# Design review: a nanobody against a bacterial DUF1579 domain-containing protein

Target, the DUF1579 domain-containing protein: MEGSFRRLPDRLVGSTTWVGYDGISNHKKLLDSNADFEEFEVDNPEKHLHIKAQTLRLYNPDSHQWSIYPLDLDKGVLSLPPVVGQFTGNRGEFYDQEQYKGRSILVRYVWLNISPKSARMEQSFSPDGGKTWETNWICELTR

Starting nanobody (VHH): QVQLQESGGGLVQPGGSLRLSCAASGTVLSRIGVGWYRQAPGKERELVASIGELGMKEYAESVEGRFTISRDNVKNTLYLQMNSLKPEDTAMYYCRDEDTDSWGQGTQVTVSS

Predicted structure:
């Protein structure tokens, strides 16, 4: 899928300065299994920046949850722990916990409006245990 | 006490390679906000490469394909593999951790014939 991507480089400071990227997010199902590989590549030619990422996504049929494992293809390793979440209808919610600027934060990834031809993803940070959320990465994908 | 210590800089000929290391002490390197910046004389400090959310690696276009950022969580160390070096890569290279708002003291990379 091709798409338009916006990133807020200054997070949790009330910034409204977004940096735009264009590129692709491709998913490939591994055999007829509950495993999915994503390849993500975008650039901003005006700021001369390029972003790459790859993830492996695995479904746990006992818990009905997905795990997203970031891949480091340069080192040949996975990142642990994975980001975990689930889909309900055409909405996916995935959660992570990180340290950012001396604070423990929650990270939320939400997939919305999923259709054969389009999808939206929003990444948000919460510095307060989920009371408030700042969206800082937005992907608009089309076919 | 948070400290970032860069090493691995030096003088190389065009087309050569160097590997920079940034060893962290007093903290665990951030998972979503570590990177390398550089500053040439008379220029502003600029991003070279970083590691962010979901393992996203961001590169300046001028180094993409030639430089590779990586990390070793066991050694608590960030790396920058620099291949096919050019004279315009000459700069002081700094390690940064956004979580602690920390910078290293820098390591000089000089590419000249």
């Amino acid at each position: 899928m091709e798409g338009s991507f916006r990133r807020l480089p200054d997070r949790l400071v009330g910034s409204t300065t977004w940096v735009g990227y264009d590129g692709i997010s491709n998913h490939k199902k591994l055999l007829d299994s509950n495993a999915d590989f994503e390849e993500f590549e975008v650039d901003n030619p005006e700021k001369h920046l390029h972003i790459k990422a790859q993830t492996l996504r695995l479904y746990n049929p006992d818990s009905h949850q997905w795990s997203i494992y970031p891949l480091d293809l340069d080192k040949g390793v996975l990142s642990l722990p994975p980001v975990v979440g689930q889909f309900t209808g055409n909405r996916g919610e995935f959660y992570d916990q990180e340290q950012y600027k001396g604070r423990s934060i929650l990270v939320r990834y939400v997939w919305l409006n999923i259709s054969p031809k389009s999808a939206r993803m929003e990444q948000s940070f919460s510095p307060d245990g989920g009371k408030t959320w700042e969206t800082n990465w937005i992907c608009e994908l089309t076919r | 006490q948070v400290q970032l210590q860069e090493s691995g800089g030096g003088l190389v000929q065009p087309g050569g390679s160097l590997r920079l290391s940034c060893a962290a002490s007093g903290t665990v390197l951030s998972r979503i906000g570590v990177g390398w910046y550089r500053q040439a004389p008379g220029k502003e400090r600029e991003l070279v490469a970083s590691i962010g959310e979901l393992g996203m690696k961001e590169y300046a276009e001028s180094v993409e394909g030639r430089f590779t950022i990586s990390r070793d969580n066991v050694k608590n160390t960030l790396y920058l593999q620099m291949n096919s070096l050019k004279p315009e890569d000459t700069a002081m290279y700094y390690c940064r951790d956004e979580d602690t708002d920390s910078w290293g003291q820098g390591t000089q990379v000089t590419v000249s014939s």

The site lies mostly on the target's strands. The binder's CDR2 pairs backbone to backbone with target H50 and K52, and its side chains reach nonpolar residues (target F40, I51, W137), basic ones (target R7, R11) and acidic ones (target D72, D74). CDR1 and CDR3 meet the target stretch from E98 to G102.

Numbering is sequential along each chain, with no antibody scheme, and residues belong to the binder unless marked as the target's. All structures are models, and all effects on binding are computed from them rather than measured. Each variant is built on and compared with the reference, the best design so far.

## 1. G55S/E58D

In CDR2, G55 grazes target K52 and P70, while E58 forms a salt bridge with target R7, hydrogen-bonds to target Y21 and rests against target L49 and I51. The pair is computed to be unfavorable and is dropped.

S55 gains a hydrogen bond to target S79, but D58 keeps only target I51, and E61 loses its backbone bond to target H48. Aspartate is probably too short to reach glutamate's polar partners.

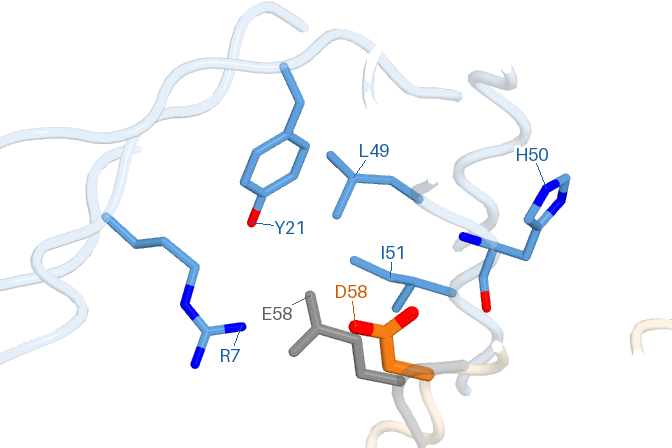
E58D, with the old side chain in gray, the new one in orange, and target R7, Y21, L49, H50 and I51 in blue. In every panel, a dashed line is a polar contact in that particular model; the text counts only contacts that most of the models share.

## 2. I32V/E58W

I32 in CDR1 sits against target E98, Y100 and F125, and E58 links to target R7 and Y21. Predicted affinity is far lower, so the starting design remains the reference.

The model finds no reliable placement for this binder. Plausibly valine underfills its space, or bulky, uncharged tryptophan cannot stand in for glutamate.

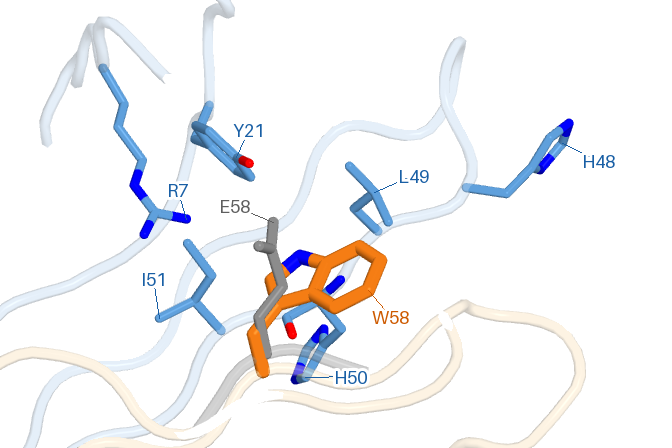
E58W overlaid on the earlier design's pose, near target R7, Y21, L49 and I51.

## 3. I32R/L54Y

Both replacements remove aliphatic side chains: I32 beside target E98, Y100 and F125, and L54 in CDR2 against target V83 and Y109. The change is computed to be strongly unfavorable and is not kept.

The complex is too uncertain to assign contacts. Larger, more polar side chains may fit these partly aromatic surfaces poorly.

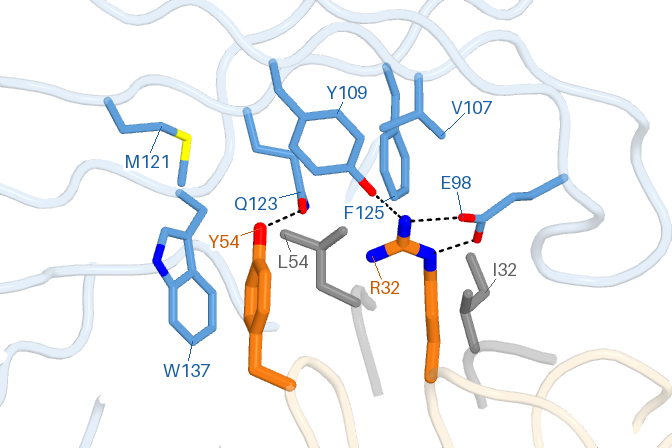
I32R/L54Y with target E98, Y109, F125 and W137.

## 4. K57D/E58Y

K57 in CDR2 pairs with the backbone of target K52 and forms salt bridges with target D72 and D74. Its neighbor E58 engages target R7 and Y21. The variant has much lower predicted affinity and is discarded.

No dependable binding geometry emerges. A likely cause is lost charge complementarity, since D57 would face acidic residues and Y58 offers arginine no opposite charge.

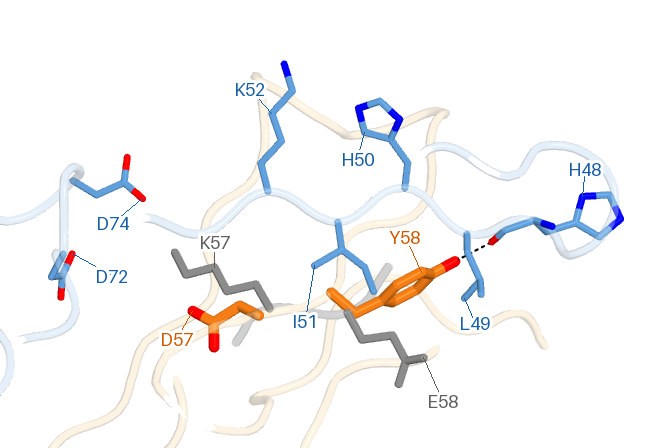
K57D/E58Y beside target H48 to K52, D72 and D74.

## 5. R31Y/K57Y

R31 in CDR1 forms a salt bridge with target E98 and a hydrogen bond to the backbone of target L80, while K57 pairs with target D72 and D74. With tyrosine at both positions, predicted affinity is far lower, and the reference stands.

The binder's position is again unresolved. Removing positive charge opposite both acidic patches may be responsible.

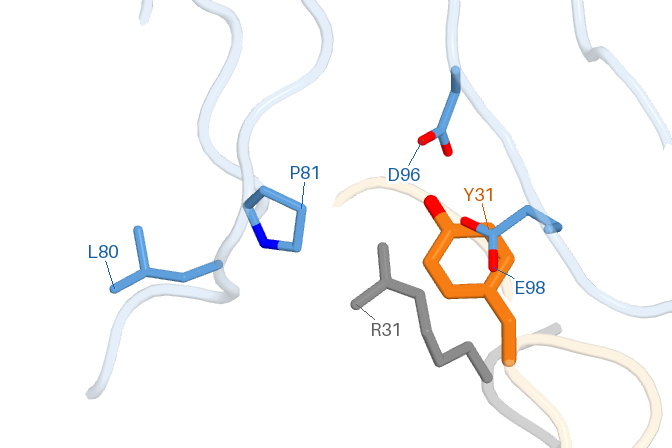
R31Y overlaid on the earlier design's pose, with target L80, P81, D96 and E98.

## 6. R31V/I32K

R31 and I32 both contact target E98, and I32 also meets target Y100 and F125. These replacements are computed to be unfavorable and are left behind.

K32 takes over the salt bridge to target E98 but lacks isoleucine's packing against the rings, and V31 makes no lasting contact. Shifting the charge along the loop seems to preserve the ion pair at the cost of nonpolar contact.

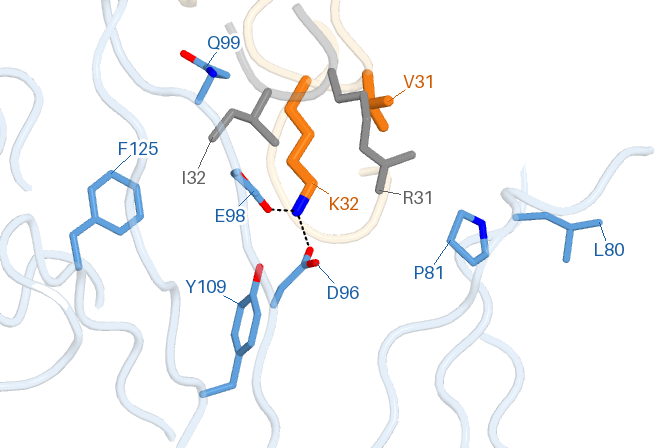
R31V/I32K near target L80, D96, E98 and F125.

## 7. G55N/Y59L

G55 only brushes target K52 and P70, and Y59 in CDR2 bonds backbone to backbone with target H50. Predicted affinity is higher, and this variant becomes the reference.

N55 hydrogen-bonds to the backbone of target L71, while L59 preserves the pairing with target H50. Elsewhere, E64 gains a hydrogen bond to that histidine and R31 loses its bond to target L80. Asparagine may anchor the loop, though the two replacements are not tested separately.

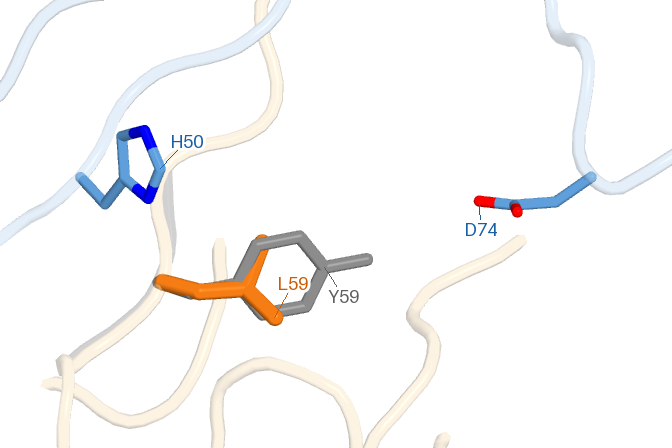
Y59L with target H50 and D74.

## 8. I32F/L59Y

I32 lies against target E98, Y100 and F125. L59, which returns to tyrosine, holds the backbone of target H50. The combination is computed to be unfavorable, so I32 and L59 stay.

F32 adds contact with target I105 and Y59 keeps the backbone bond, but D99 in CDR3 loses hydrogen bonds to the backbone of target Y100 and K101. The larger ring may displace CDR3, and the reversion may also contribute.

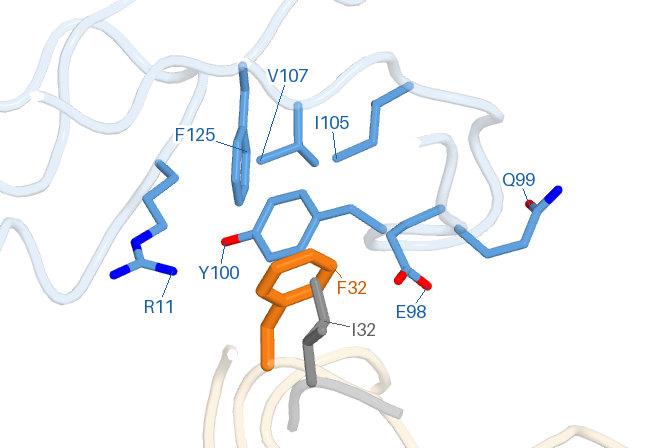
I32F among target E98, Y100, I105 and F125.

## 9. S30N/G52F

S30 in CDR1 makes glancing contact with target Q99, and G52 in CDR2 has no consistent partner. The pair is computed to be favorable, and both replacements join the reference.

F52 lies against target R7 and I51, while N30 remains peripheral. The ring probably fills vacant space along the nonpolar parts of those side chains. The gain comes although E53 loses a salt bridge to target R7 and D99 loses bonds to the target backbone.

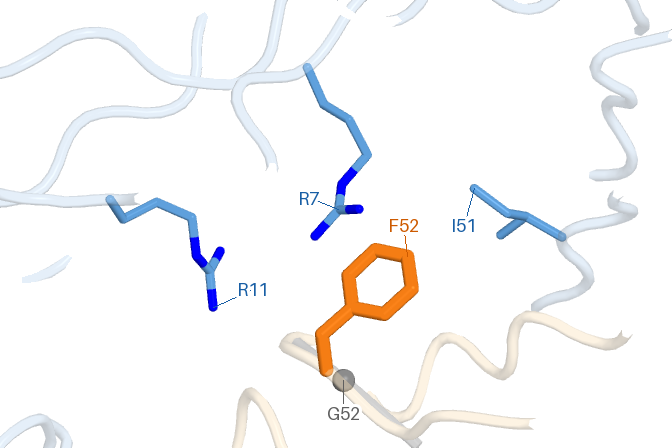
G52F with target R7, R11 and I51.

## 10. N55G/L59Y

This variant restores the starting residues where N55 bonds to the backbone of target L71 and L59 to that of target H50. Predicted affinity is lower, so N55 and L59 are retained.

G55 merely skims target K52 and P70, whereas Y59 keeps its backbone bond. This supports the N55/L59 pair in a second background, with the asparagine's hydrogen bond the likeliest explanation.

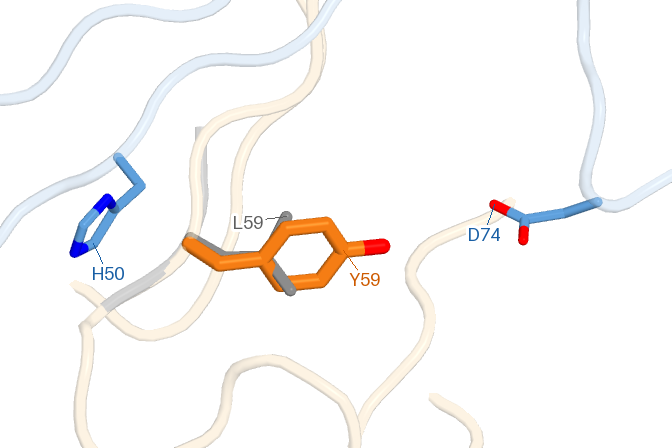
L59Y beside target H50 and D74.

## 11. N30H/E58K

N30 lightly touches target Q99 to K101. In this reference, E58 hydrogen-bonds to target Y21 and lies along target L49 and I51. The replacements are computed to be strongly unfavorable and are dropped.

H30 settles against target Q99. K58 keeps the contacts with target L49 and I51, but loses the hydrogen bond and brings positive charge close to target R7. Binder E98 also loses its salt bridge to target R11. Repulsion at this basic patch is a likely cause.

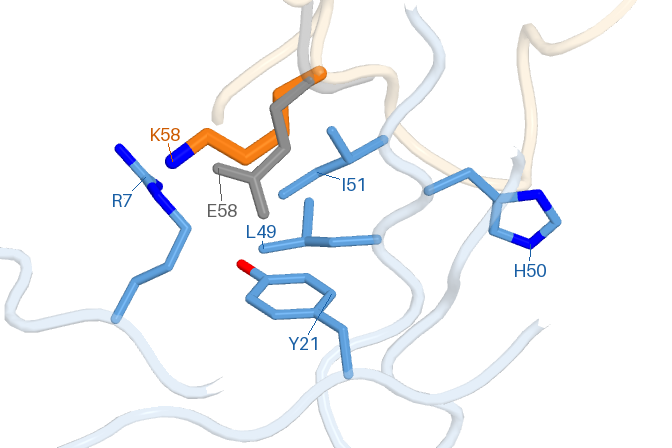
E58K near target R7, Y21, L49 and I51.

## 12. R96P/E98F

In CDR3, R96 has no stable target contact, while binder E98 forms a salt bridge with target R11 and a hydrogen bond with target Y100. Predicted affinity is lower, leaving the reference unchanged.

F98 gives up both interactions and scarcely reaches target K101, and R31 loses its salt bridge to target E98. The lost ion pairs probably matter. P96 finds no partner but could alter the loop's shape.

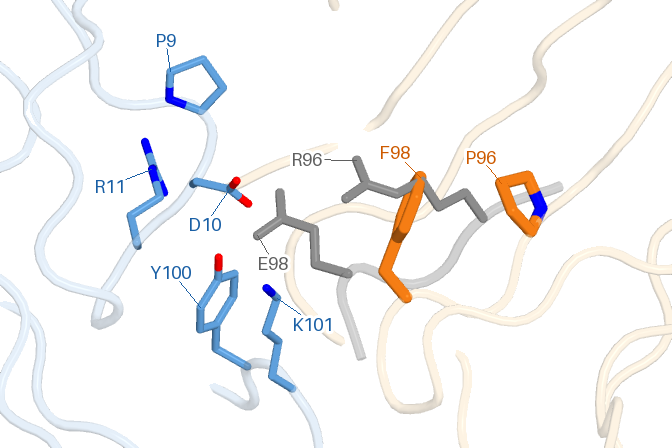
R96P/E98F with target R11, Y100 and K101.

## 13. I32M/F52Y

I32 contacts target E98, Y100 and F125, and F52 covers target R7 and I51. This variant is computed to be unfavorable and is set aside.

M32 keeps the same partners, but Y52 loses target I51, and binder E98 switches its salt bridge from target R11 to target R7. The added hydroxyl may draw the ring away from nonpolar surface, although methionine's flexibility could also carry a cost.

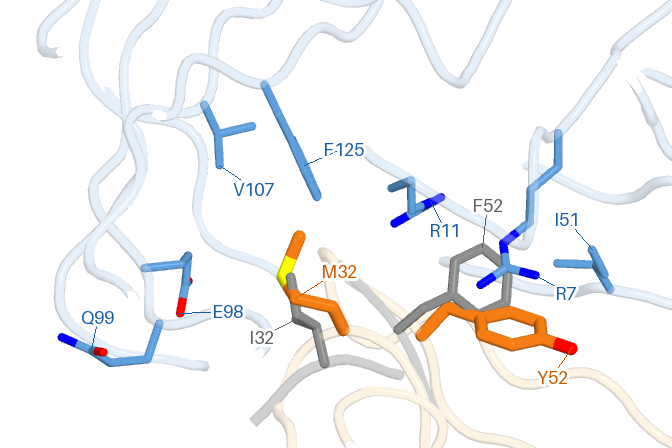
I32M/F52Y with target R7, I51, E98 and F125.

## 14. G33Y/L54I

G33 in CDR1 just reaches target R11, and L54 leans on target Y109. Predicted affinity is much lower, and neither replacement is kept.

Y33 meets target I51, but I54 nearly loses target Y109. I32 also slips off target E98, and E53 no longer packs against target Q123 and F125. A bulky ring in place of glycine, or altered branching at 54, may disturb the seating of both loops.

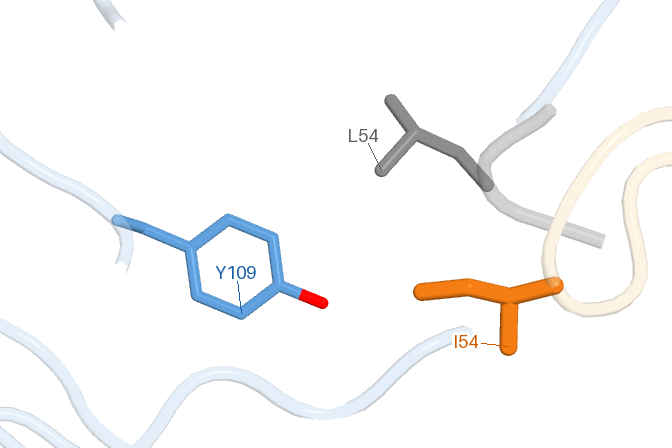
L54I beside target Y109, with the old binder overlaid on the new pose.

## 15. E53L/K57L

E53 in CDR2 forms a salt bridge with target R11 and a hydrogen bond with target Q123, while K57 pairs with target D72 and D74. The two leucines together are computed to be unfavorable, so the charged residues stay.

L53 rests against target E98, V107 and F125, and L57 retains only the backbone bond to target K52. The new packing apparently does not repay the lost polar interactions.

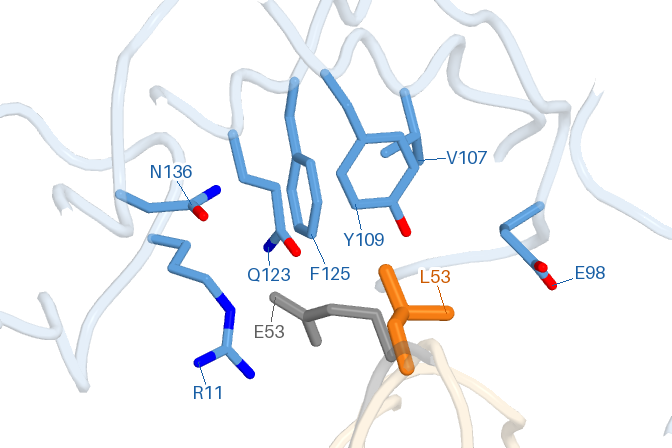
E53L among target R11, E98, V107, Q123 and F125.

## 16. I32F/L59Y

These replacements now enter a reference carrying N30 and F52. I32 still touches target E98, Y100 and F125, and L59 the backbone of target H50. Predicted affinity is far lower, and the reference holds.

F32 adds contact with target V107 and a backbone hydrogen bond to target R7, while Y59 keeps its pairing. However, binder E98 loses target R11, and D99 loses its bond to target G102. As in variant 8, extra bulk at 32 seems to come at CDR3's expense.

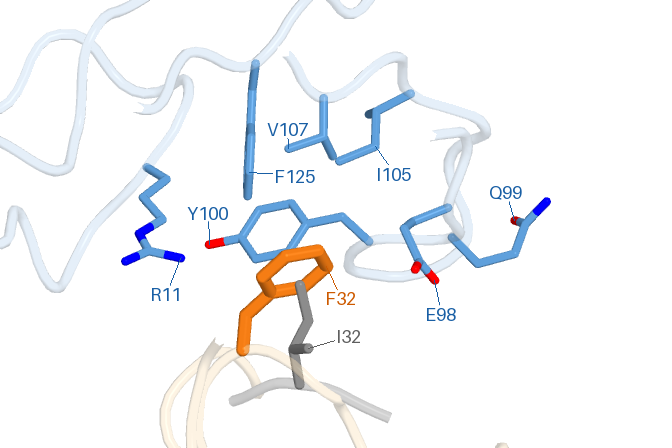
I32F with target R11, E98, Y100, V107 and F125.

## 17. V34T/D99N

V34 in CDR1 has no persistent target contact, and D99 hydrogen-bonds to the backbone of target K101 and G102. The pair is computed to be favorable and is carried into the reference.

N99 bonds to the backbone of target Y100 and K101. N30 gains a bond to the backbone of target Q99, and R31 a salt bridge to target D96. An amide can both donate and accept hydrogen bonds, which may suit this stretch of backbone. T34 has no regular partner, so the contacts do not explain its role.

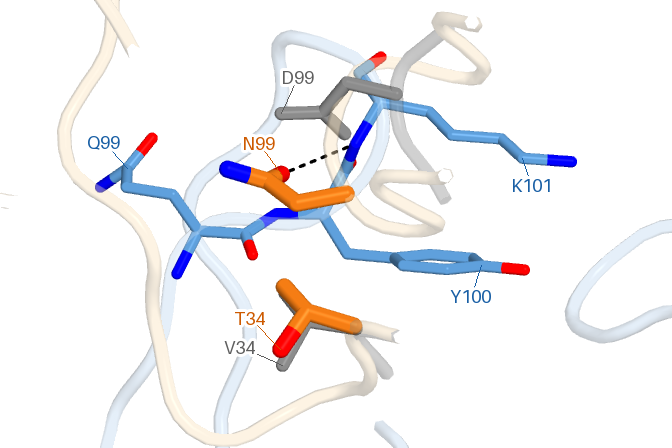
V34T/D99N with target Q99, Y100 and K101, the old binder overlaid on the new pose.

## The final design and what the target favors

The best design is variant 17, which carries S30N/V34T/G52F/G55N/Y59L/D99N. Its predicted affinity is far higher than the starting design's, and its interface is modelled with confidence.

Final sequence: QVQLQESGGGLVQPGGSLRLSCAASGTVLNRIGTGWYRQAPGKERELVASIFELNMKELAESVEGRFTISRDNVKNTLYLQMNSLKPEDTAMYYCRDENTDSWGQGTQVTVSS

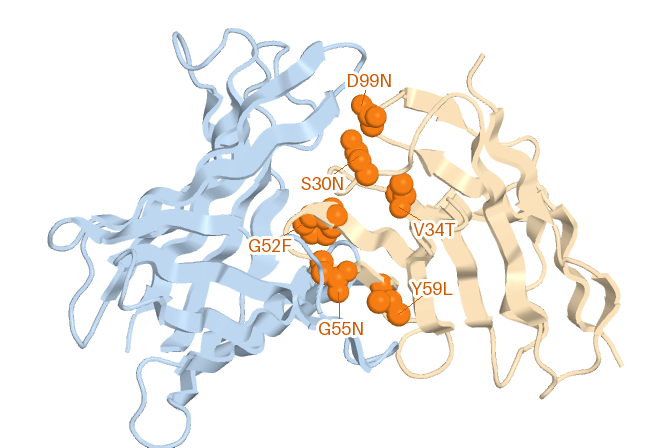
The final complex, with the target in pale blue, the binder in pale orange and side chains that differ from the start as orange spheres.

Because replacements come in pairs, preferences at single positions are inferences. The predictions favor a CDR2 that pairs with the target strand through the backbone at 57 and 59 and matches the surrounding charges: E53 for target R11, E58 for target R7 and Y21, and K57 for target D72 and D74. Nonpolar F52, L54 and the unvaried M56 supply packing around target I51, Y109 and W137. A small hydrogen-bonding amide at 55 is favored together with leucine at 59.

In CDR1, the predictions favor arginine at 31 for target D96 and E98, and isoleucine at 32 against target Y100 and F125. Every variant altering I32 has lower predicted affinity. Binder E98 in CDR3 suits target R11, and asparagines at 30 and 99 suit the target backbone from Q99 to K101.

The changes to avoid, on these predictions, are shortening the side chain at 58, removing or reversing the matched charges, and adding bulk at 32 or 33, where new contacts come with the loss of existing ones.